Minibinder design against the Eubacterium DUF4332 domain-containing protein

The target was the DUF4332 domain-containing protein from Eubacterium, possibly a single domain of it.

Target sequence: MLRQSYDERTAAILQEFGEDGLKLAEKYGDDLARIIDNLEPTETKKAVSLINSYGDDALYLFKKGKDANEVKKIAEGGLSETRVVQKQ

Starting binder sequence: MSNKEKAEEIIKKLEILIRKADSSVIRIRLQVVKRKLEKALDGELSDEELKKVFEKTEKELEIILRVFKRRRDASPEEKKLLKKLIRFLKKLIR

Co-folded model of the target and the binder:
């Protein structure tokens, strides 16, 4: 029951992402499902969006127990700062 | 059997595959396909529009079948059931 329940929630959200949702399910599979199971339902869509945008970096942060707001802040702050430093 | 009834039968077969799947990747991909088909049924589609949905469903299942072959974690039984469902869809599309 638990397995089937969160797989259904994950699938519903990935459907909203269309082709990208199919790619994410193929690439991350069990890891993605576990991350979504550990998040509040209201955070799940944001988390999937961040994983779609930042890939392995976002997945890694969620695996560390960060929530979607923390992942967004770290990913945007770190990527922006890295790019600015490199260009300078 | 109407195209709507055929779609409902496809959904039942997908539910069987989802329950039998040992891999979460496979289960999630099958559930995404099932939900897309369910959403299309709610849209009050013509027979021609529903036939196009069957075509998309068949193509998505063929992608999932390729995932089965690459991952080596799918049982022969799961693979056989998916192939049977794809054949069923191809007959409906004609």
């Amino acid at each position: 029951m638990l397995r089937q329940s969160y797989d259904e929630r994950t699938a519903a959200i990935l459907q909203e992402f269309g082709e990208d949702g199919l790619k994410l399910a193929e690439k991350y599979g069990d890891d993605l499902a576990r991350i979504i199971d550990n998040l509040e339902p209201t955070e799940t869509k944001k988390a999937v969006s961040l994983i779609n945008s930042y890939g392995d970096d976002a997945l890694y942060l969620f695996k560390k127990g960060k929530d979607a707001n923390e992942v967004k802040k770290i990913a945007e702050g770190g990527l922006s700062e890295t790019r600015v430093v490199q260009k300078q | 059997m109407s195209n709507k009834e055929k779609a409902e039968e496809i959904i039942k077969k997908l539910e069987i595959l989802i329950r039998k799947a040992d891999s979460s990747v496979i289960r999630i991909r099958l559930q995404v396909v099932k939900r897309k088909l369910e959403k299309a049924l709610d849209g009050e589609l013509s027979d021609e529009e529903l036939k196009k949905v069957f075509e998309k469903t068949e193509k998505e299942l063929e992608i999932i079948l390729r995932v089965f072959k690459r991952r080596r974690d799918a049982s022969p039984e799961e693979k056989k059931l998916l192939k049977k469902l794809i054949r069923f869809l191809k007959k409906l599309i004609r």

All structures and changes in binding described here came from computational prediction, and none was measured.

The first candidate made the replacements R27P and V32Y in helix 2 of the starting binder, which served as the parent. That parent had no reliable pose on the target, so neither old residue had known contacts. The pair was predicted to be deleterious, and the pose stayed uncertain. Proline may have disrupted the helix, though it was not tested alone.

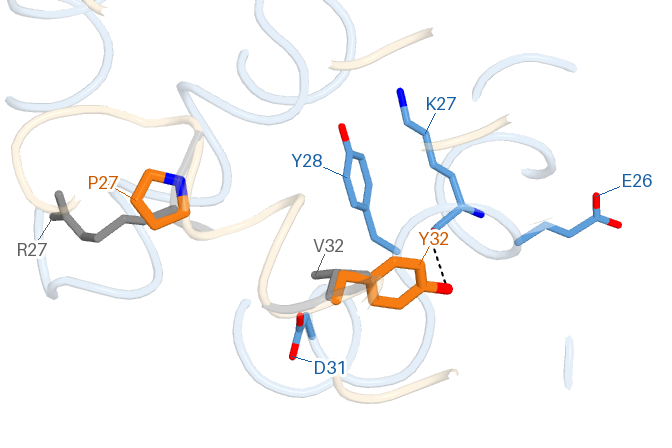
V32Y and R27P near target E26, K27, Y28 and D31, with the parent laid onto the new pose and old side chains in gray, new ones in orange and target residues in blue. Here and below, any dashes link polar atoms that lie close in one sampled model; the text goes by what most predictions agree on, which may be fewer bonds.

The next candidate combined K36R in helix 2 with E60R in helix 3, again without established contacts to go on. Predicted affinity was lower. The added positive charge did not settle the binder onto the target.

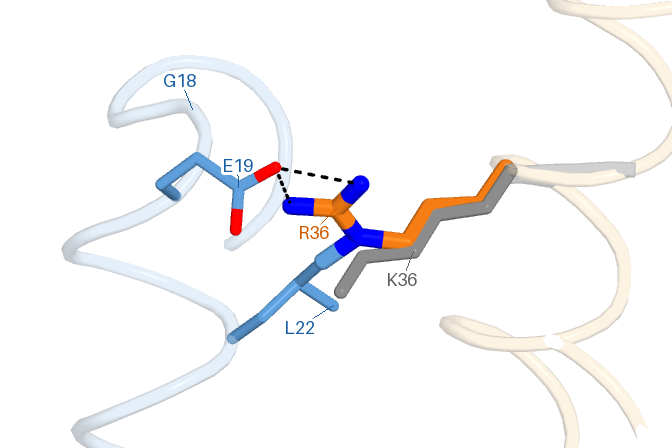
K36R near target G18, E19 and L22, with the parent laid onto the new pose.

E60G removed that same glutamate side chain, whose partners were unknown. It was predicted to be deleterious, and no dependable pose emerged. Glycine tends to destabilize helices, which may have contributed.

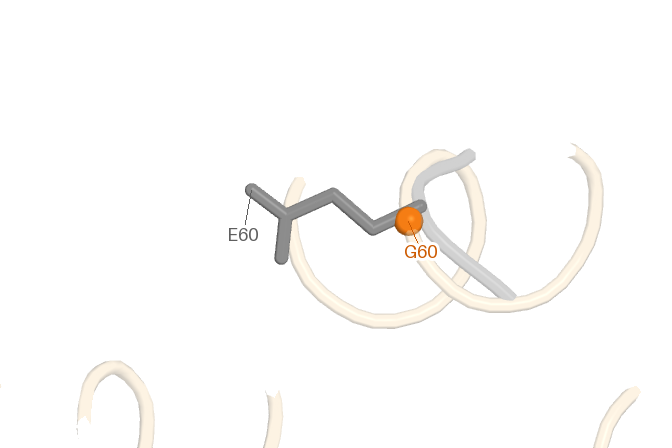
E60G with the parent laid onto the new pose and no target residue close enough to draw.

R29K and K36R exchanged arginine and lysine at two helix 2 positions with no assignable contacts. This candidate had lower predicted affinity. Charge was conserved, and the uncertain pose offered no explanation.

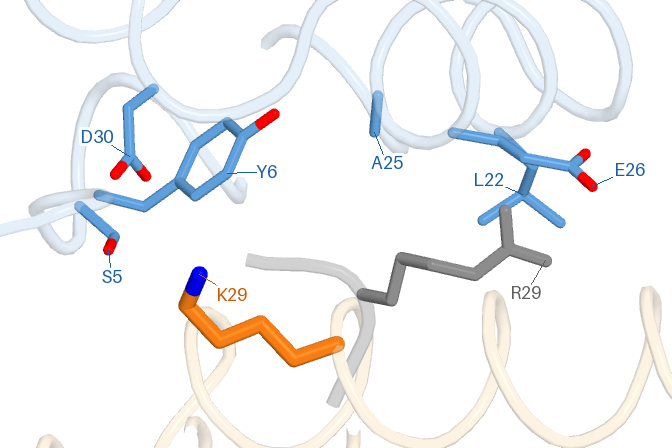
R29K with target S5, Y6, L22, A25, E26 and D30.

R27N put a short, neutral amide in place of a helix 2 arginine with no known partner. The replacement was predicted to be deleterious. Binding geometry remained unresolved, so the loss could not be tied to a contact.

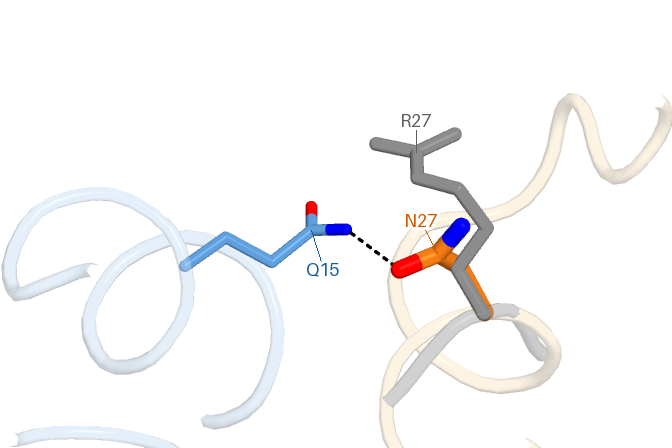
R27N near target Q15, with the parent laid onto the new pose.

K36E and K39M replaced two helix 2 lysines, neither reliably placed against the target. Predicted affinity fell, again without a credible pose. Losing positive charge might have suited the target's many acidic residues poorly, but no contacts confirmed this.

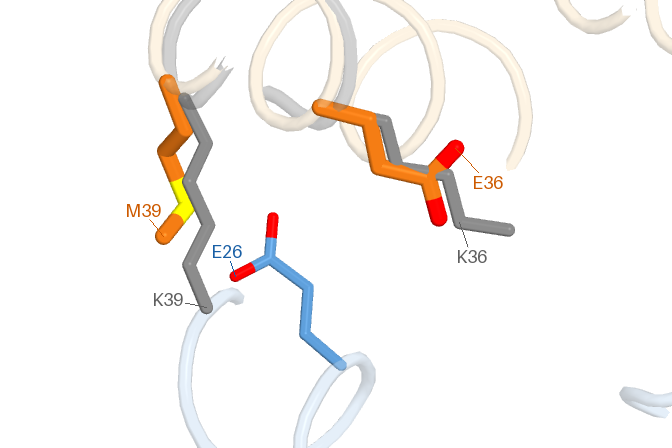
K36E and K39M with target E26, the parent laid onto the new pose.

K34R exchanged another helix 2 lysine of unknown contacts for arginine. It was predicted to be beneficial, and this candidate became the parent. A credible pose now appeared, with binder helix 2 against the target and binder R34 just grazing target E8. Arginine's longer reach may have favored an approach to that carboxylate, although so faint a contact hardly explained the gain.

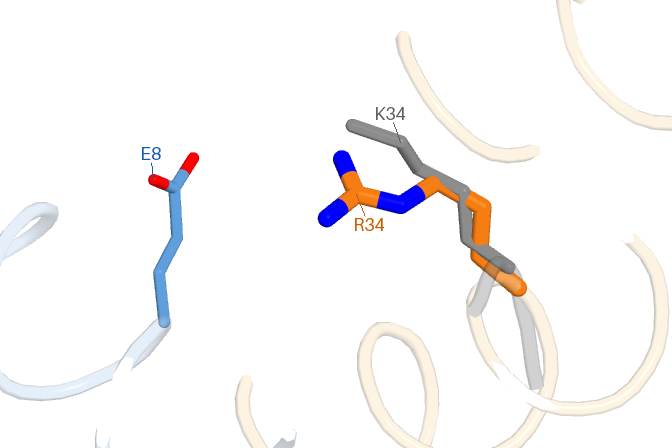
K34R with target E8.

R29K was then paired with V33K. In the parent, binder R29 lay against target A25 and E26, formed a salt bridge with E26 and hydrogen-bonded to the backbone of target L22, while binder V33 brushed L22. Predicted affinity was far lower, and the pose became unreliable. A lysine at 33 may have put charge against the hydrophobic leucine, and a lysine at 29 may have fitted its patch poorly. The two effects could not be separated.

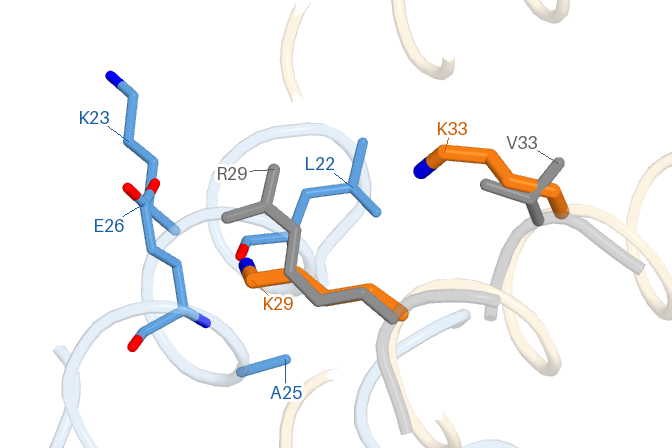
R29K and V33K laid onto the parent's pose, with target L22, K23, A25 and E26.

Q31N shortened a helix 2 side chain that rested on target D7. The replacement was predicted to be strongly deleterious, leaving no trustworthy pose. Asparagine is a poorer helix former than glutamine, but the contacts did not explain so large an effect.

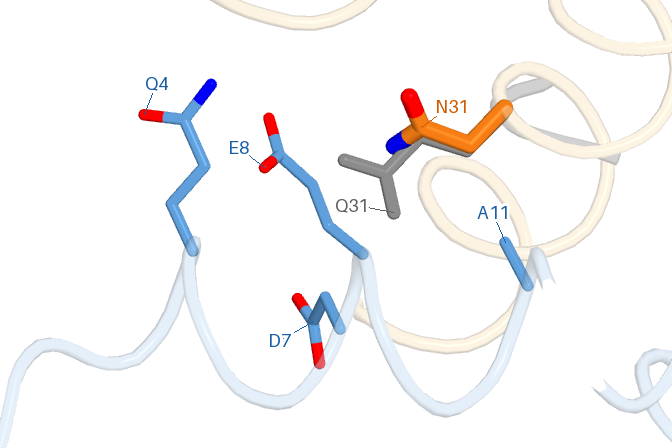
Q31N laid onto the parent's pose, with target Q4, D7, E8 and A11.

The following candidate carried R29M and K39Q. Binder R29 still engaged target L22, A25 and E26, whereas binder K39 only skimmed target Q15. Predicted affinity was higher, making this the new parent. Binder M29 packed against the same patch without the salt bridge or backbone hydrogen bond, and binder Q39 hydrogen-bonded to target Q15. Binder R35 also gained hydrogen bonds to Q15, and binder V25 met target G29. Contacts from binder S24, Q31 and K36 to target D30, D7 and G18, respectively, were lost. Position 29 seemed to need nonpolar packing more than charge, though either replacement could have driven the gain.

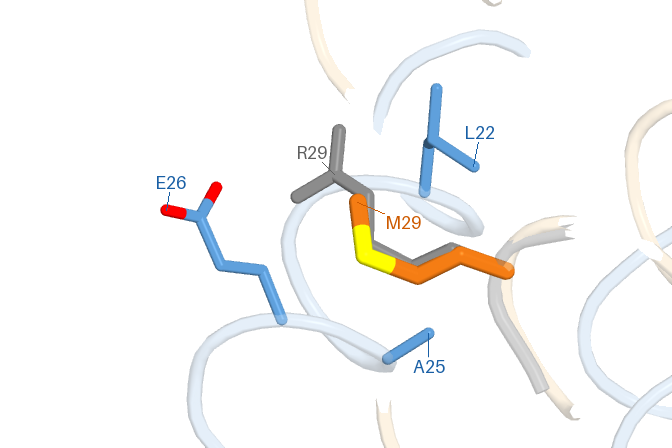
R29M with target L22, A25 and E26.

V67A and R70K altered two helix 3 residues facing target E26, the valine packing against it and the arginine forming a salt bridge. Together they were predicted to be neutral, and the parent was kept. Binder A67 still touched E26, K70 made no steady target contact, and binder R27 gained packing on target R3. The salt bridge was apparently dispensable here, or its loss was offset.

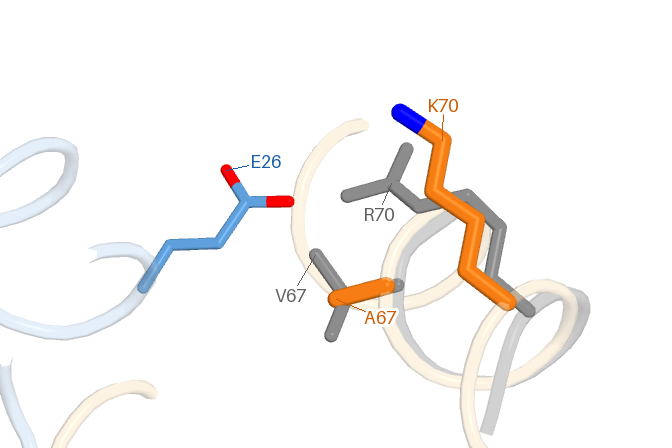
V67A and R70K with target E26.

E60Y introduced an aromatic ring in helix 3, where the glutamate had leaned on target L22. Predicted affinity was lower than the parent's. Binder Y60 reached both target E19 and L22, but binder I63 lost its packing on L22 and binder K36 lost a hydrogen bond to the backbone of target G18. In this parent, the ring may have gained its contacts at its neighbors' expense.

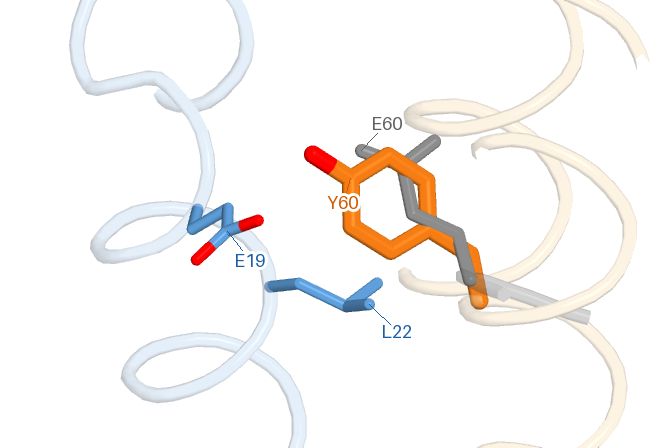
E60Y with target E19 and L22.

Q31M and R35N came next, both in helix 2. Binder Q31 now packed on target E8 and hydrogen-bonded to its backbone. Binder R35 formed a salt bridge with E8, lay across target A11, A12 and Q15, and hydrogen-bonded to Q15. The pair was predicted to be beneficial and was carried forward. Binder M31 spread over target D7, E8 and A11, while N35 kept packing and hydrogen bonding at Q15 alone. Binder V32 shifted from target L14 to Q15, binder R27 met target Q4, and binder Q39 lost its bond to Q15. The smaller residue at 35 may have made room for methionine over A11, but neither replacement was tested alone.

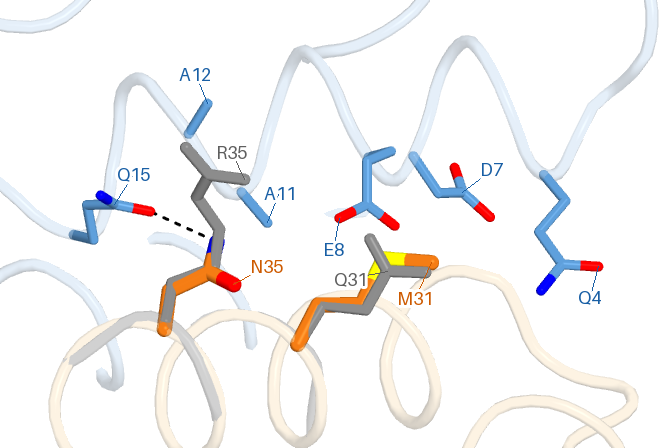
R35N and Q31M with target Q4, D7, E8, A11, A12 and Q15.

Another candidate combined R27N, I28R and V67A. Binder R27 touched target Q4 and formed a salt bridge with D7, binder I28 nestled among target D7, T10, A11, A25 and G29, and binder V67 rested on target E26. Predicted affinity dropped sharply, and the pose could no longer be trusted. I28R was the likeliest cause, since it forced a long, charged side chain into a site lined largely by small residues. R27N, already unfavorable alone in the starting binder, may have contributed, whereas V67A had been tolerated alongside R70K.

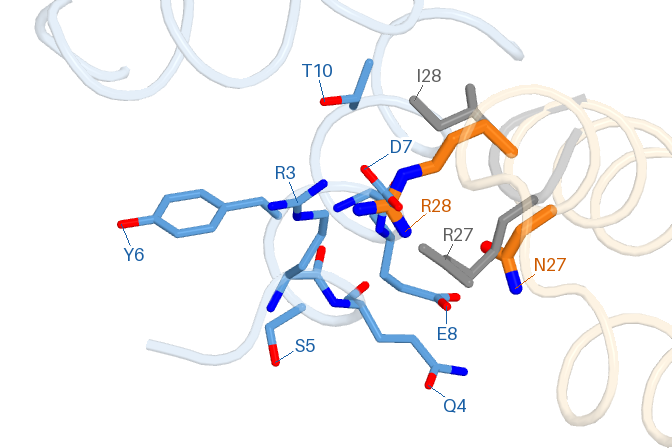
I28R and R27N laid onto the parent's pose, with target R3, Q4, S5, Y6, D7, E8 and T10.

M31S and E60Q replaced the methionine covering target D7, E8 and A11 and the glutamate beside target L22. The predicted effect was neutral, so the parent stayed. Binder S31 hydrogen-bonded to target E8, Q60 still packed on L22, and binder K36 gained a hydrogen bond to the backbone of target Q15. Polar contacts may have compensated for the lost packing. With serine tolerated here, short length alone seemed unlikely to explain the earlier Q31N result.

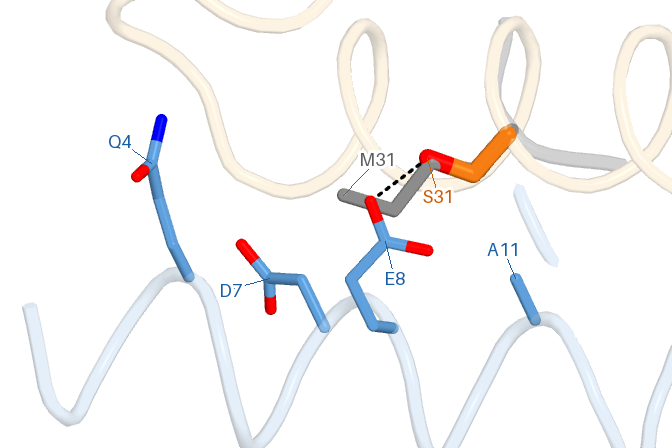
M31S with target Q4, D7, E8 and A11.

S24R and V25I in helix 2 were combined with E60Y. Binder S24 hydrogen-bonded to target D7, binder V25 touched target E26, G29 and D30, and binder E60 lay against target L22. This candidate had higher predicted affinity and replaced the parent. Binder R24 formed salt bridges with target D7 and D37 and packed on A33, I25 sat on target A25 and G29, and Y60 again covered target E19 and L22. In helix 3, binder K59 paired with target E19, while binder I63 gained packing and R66 a salt bridge at target E26. Binder R27 lost target Q4, and binder I28 lost target A25 and G29. Arginine spanning the aspartates was a plausible source of the gain, though it was not isolated. Because E60Y alone had been unfavorable in an earlier parent, it either depended on its context or was outweighed here.

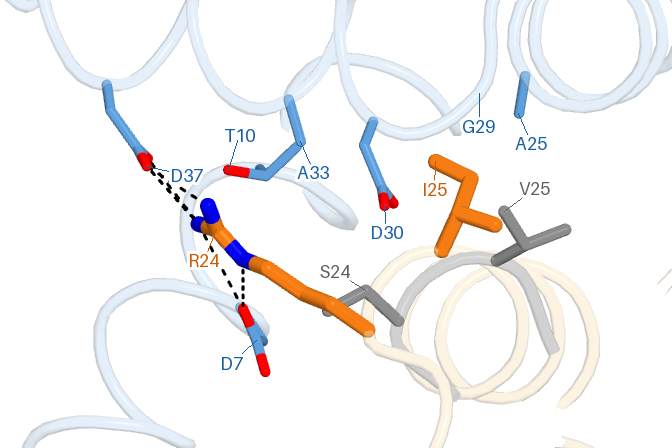
S24R and V25I with target D7, T10, A25, G29, D30, A33 and D37.

This last candidate was the best overall, with a confidently modelled interface and far higher predicted affinity than the start. It carried S24R, V25I, R29M, Q31M, K34R, R35N, K39Q and E60Y.

Final binder sequence: MSNKEKAEEIIKKLEILIRKADSRIIRIMLMVVRNKLEQALDGELSDEELKKVFEKTEKYLEIILRVFKRRRDASPEEKKLLKKLIRFLKKLIR

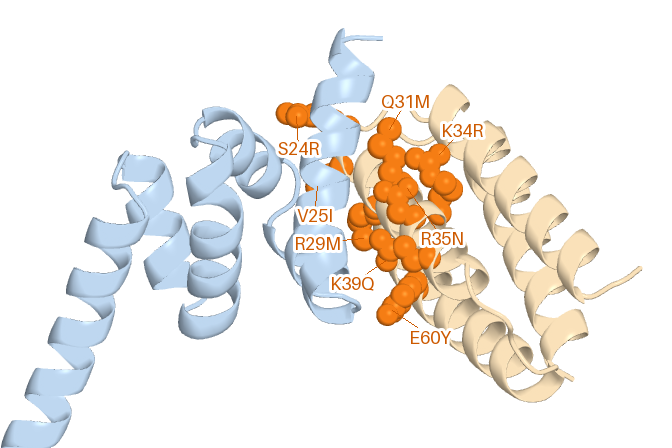
The final complex, with the target in pale blue, the binder in pale orange and side chains that differ from the start as orange spheres.

Overall, the predictions favored a nonpolar stripe on binder helix 2, with I25, I28, M29, V32 and V33 covering target T10, A11, L22, A25 and G29. Binder Y60, I63 and V67 extended this packing over target E19, L22 and E26. Binder position 31 accepted methionine or serine beside target E8, and a neutral amide at 35 suited target Q15.

Around that stripe, the models favored basic residues facing the target's acids: binder R24 at D7 and D37, R27 at D7, R34 at E8, K59 at E19, R66 and R70 at E26, and R71 at D30. Of these, only R34 was shown to help predicted affinity as a lone replacement, R70 appeared replaceable, and R27 sat close to the like charge of target R3. The predictions argued against asparagine at binder positions 27 and 31 and glycine at 60. Less directly, since these came in combinations, they disfavored proline within helix 2, arginine at 28, and lysine at 29 or 33.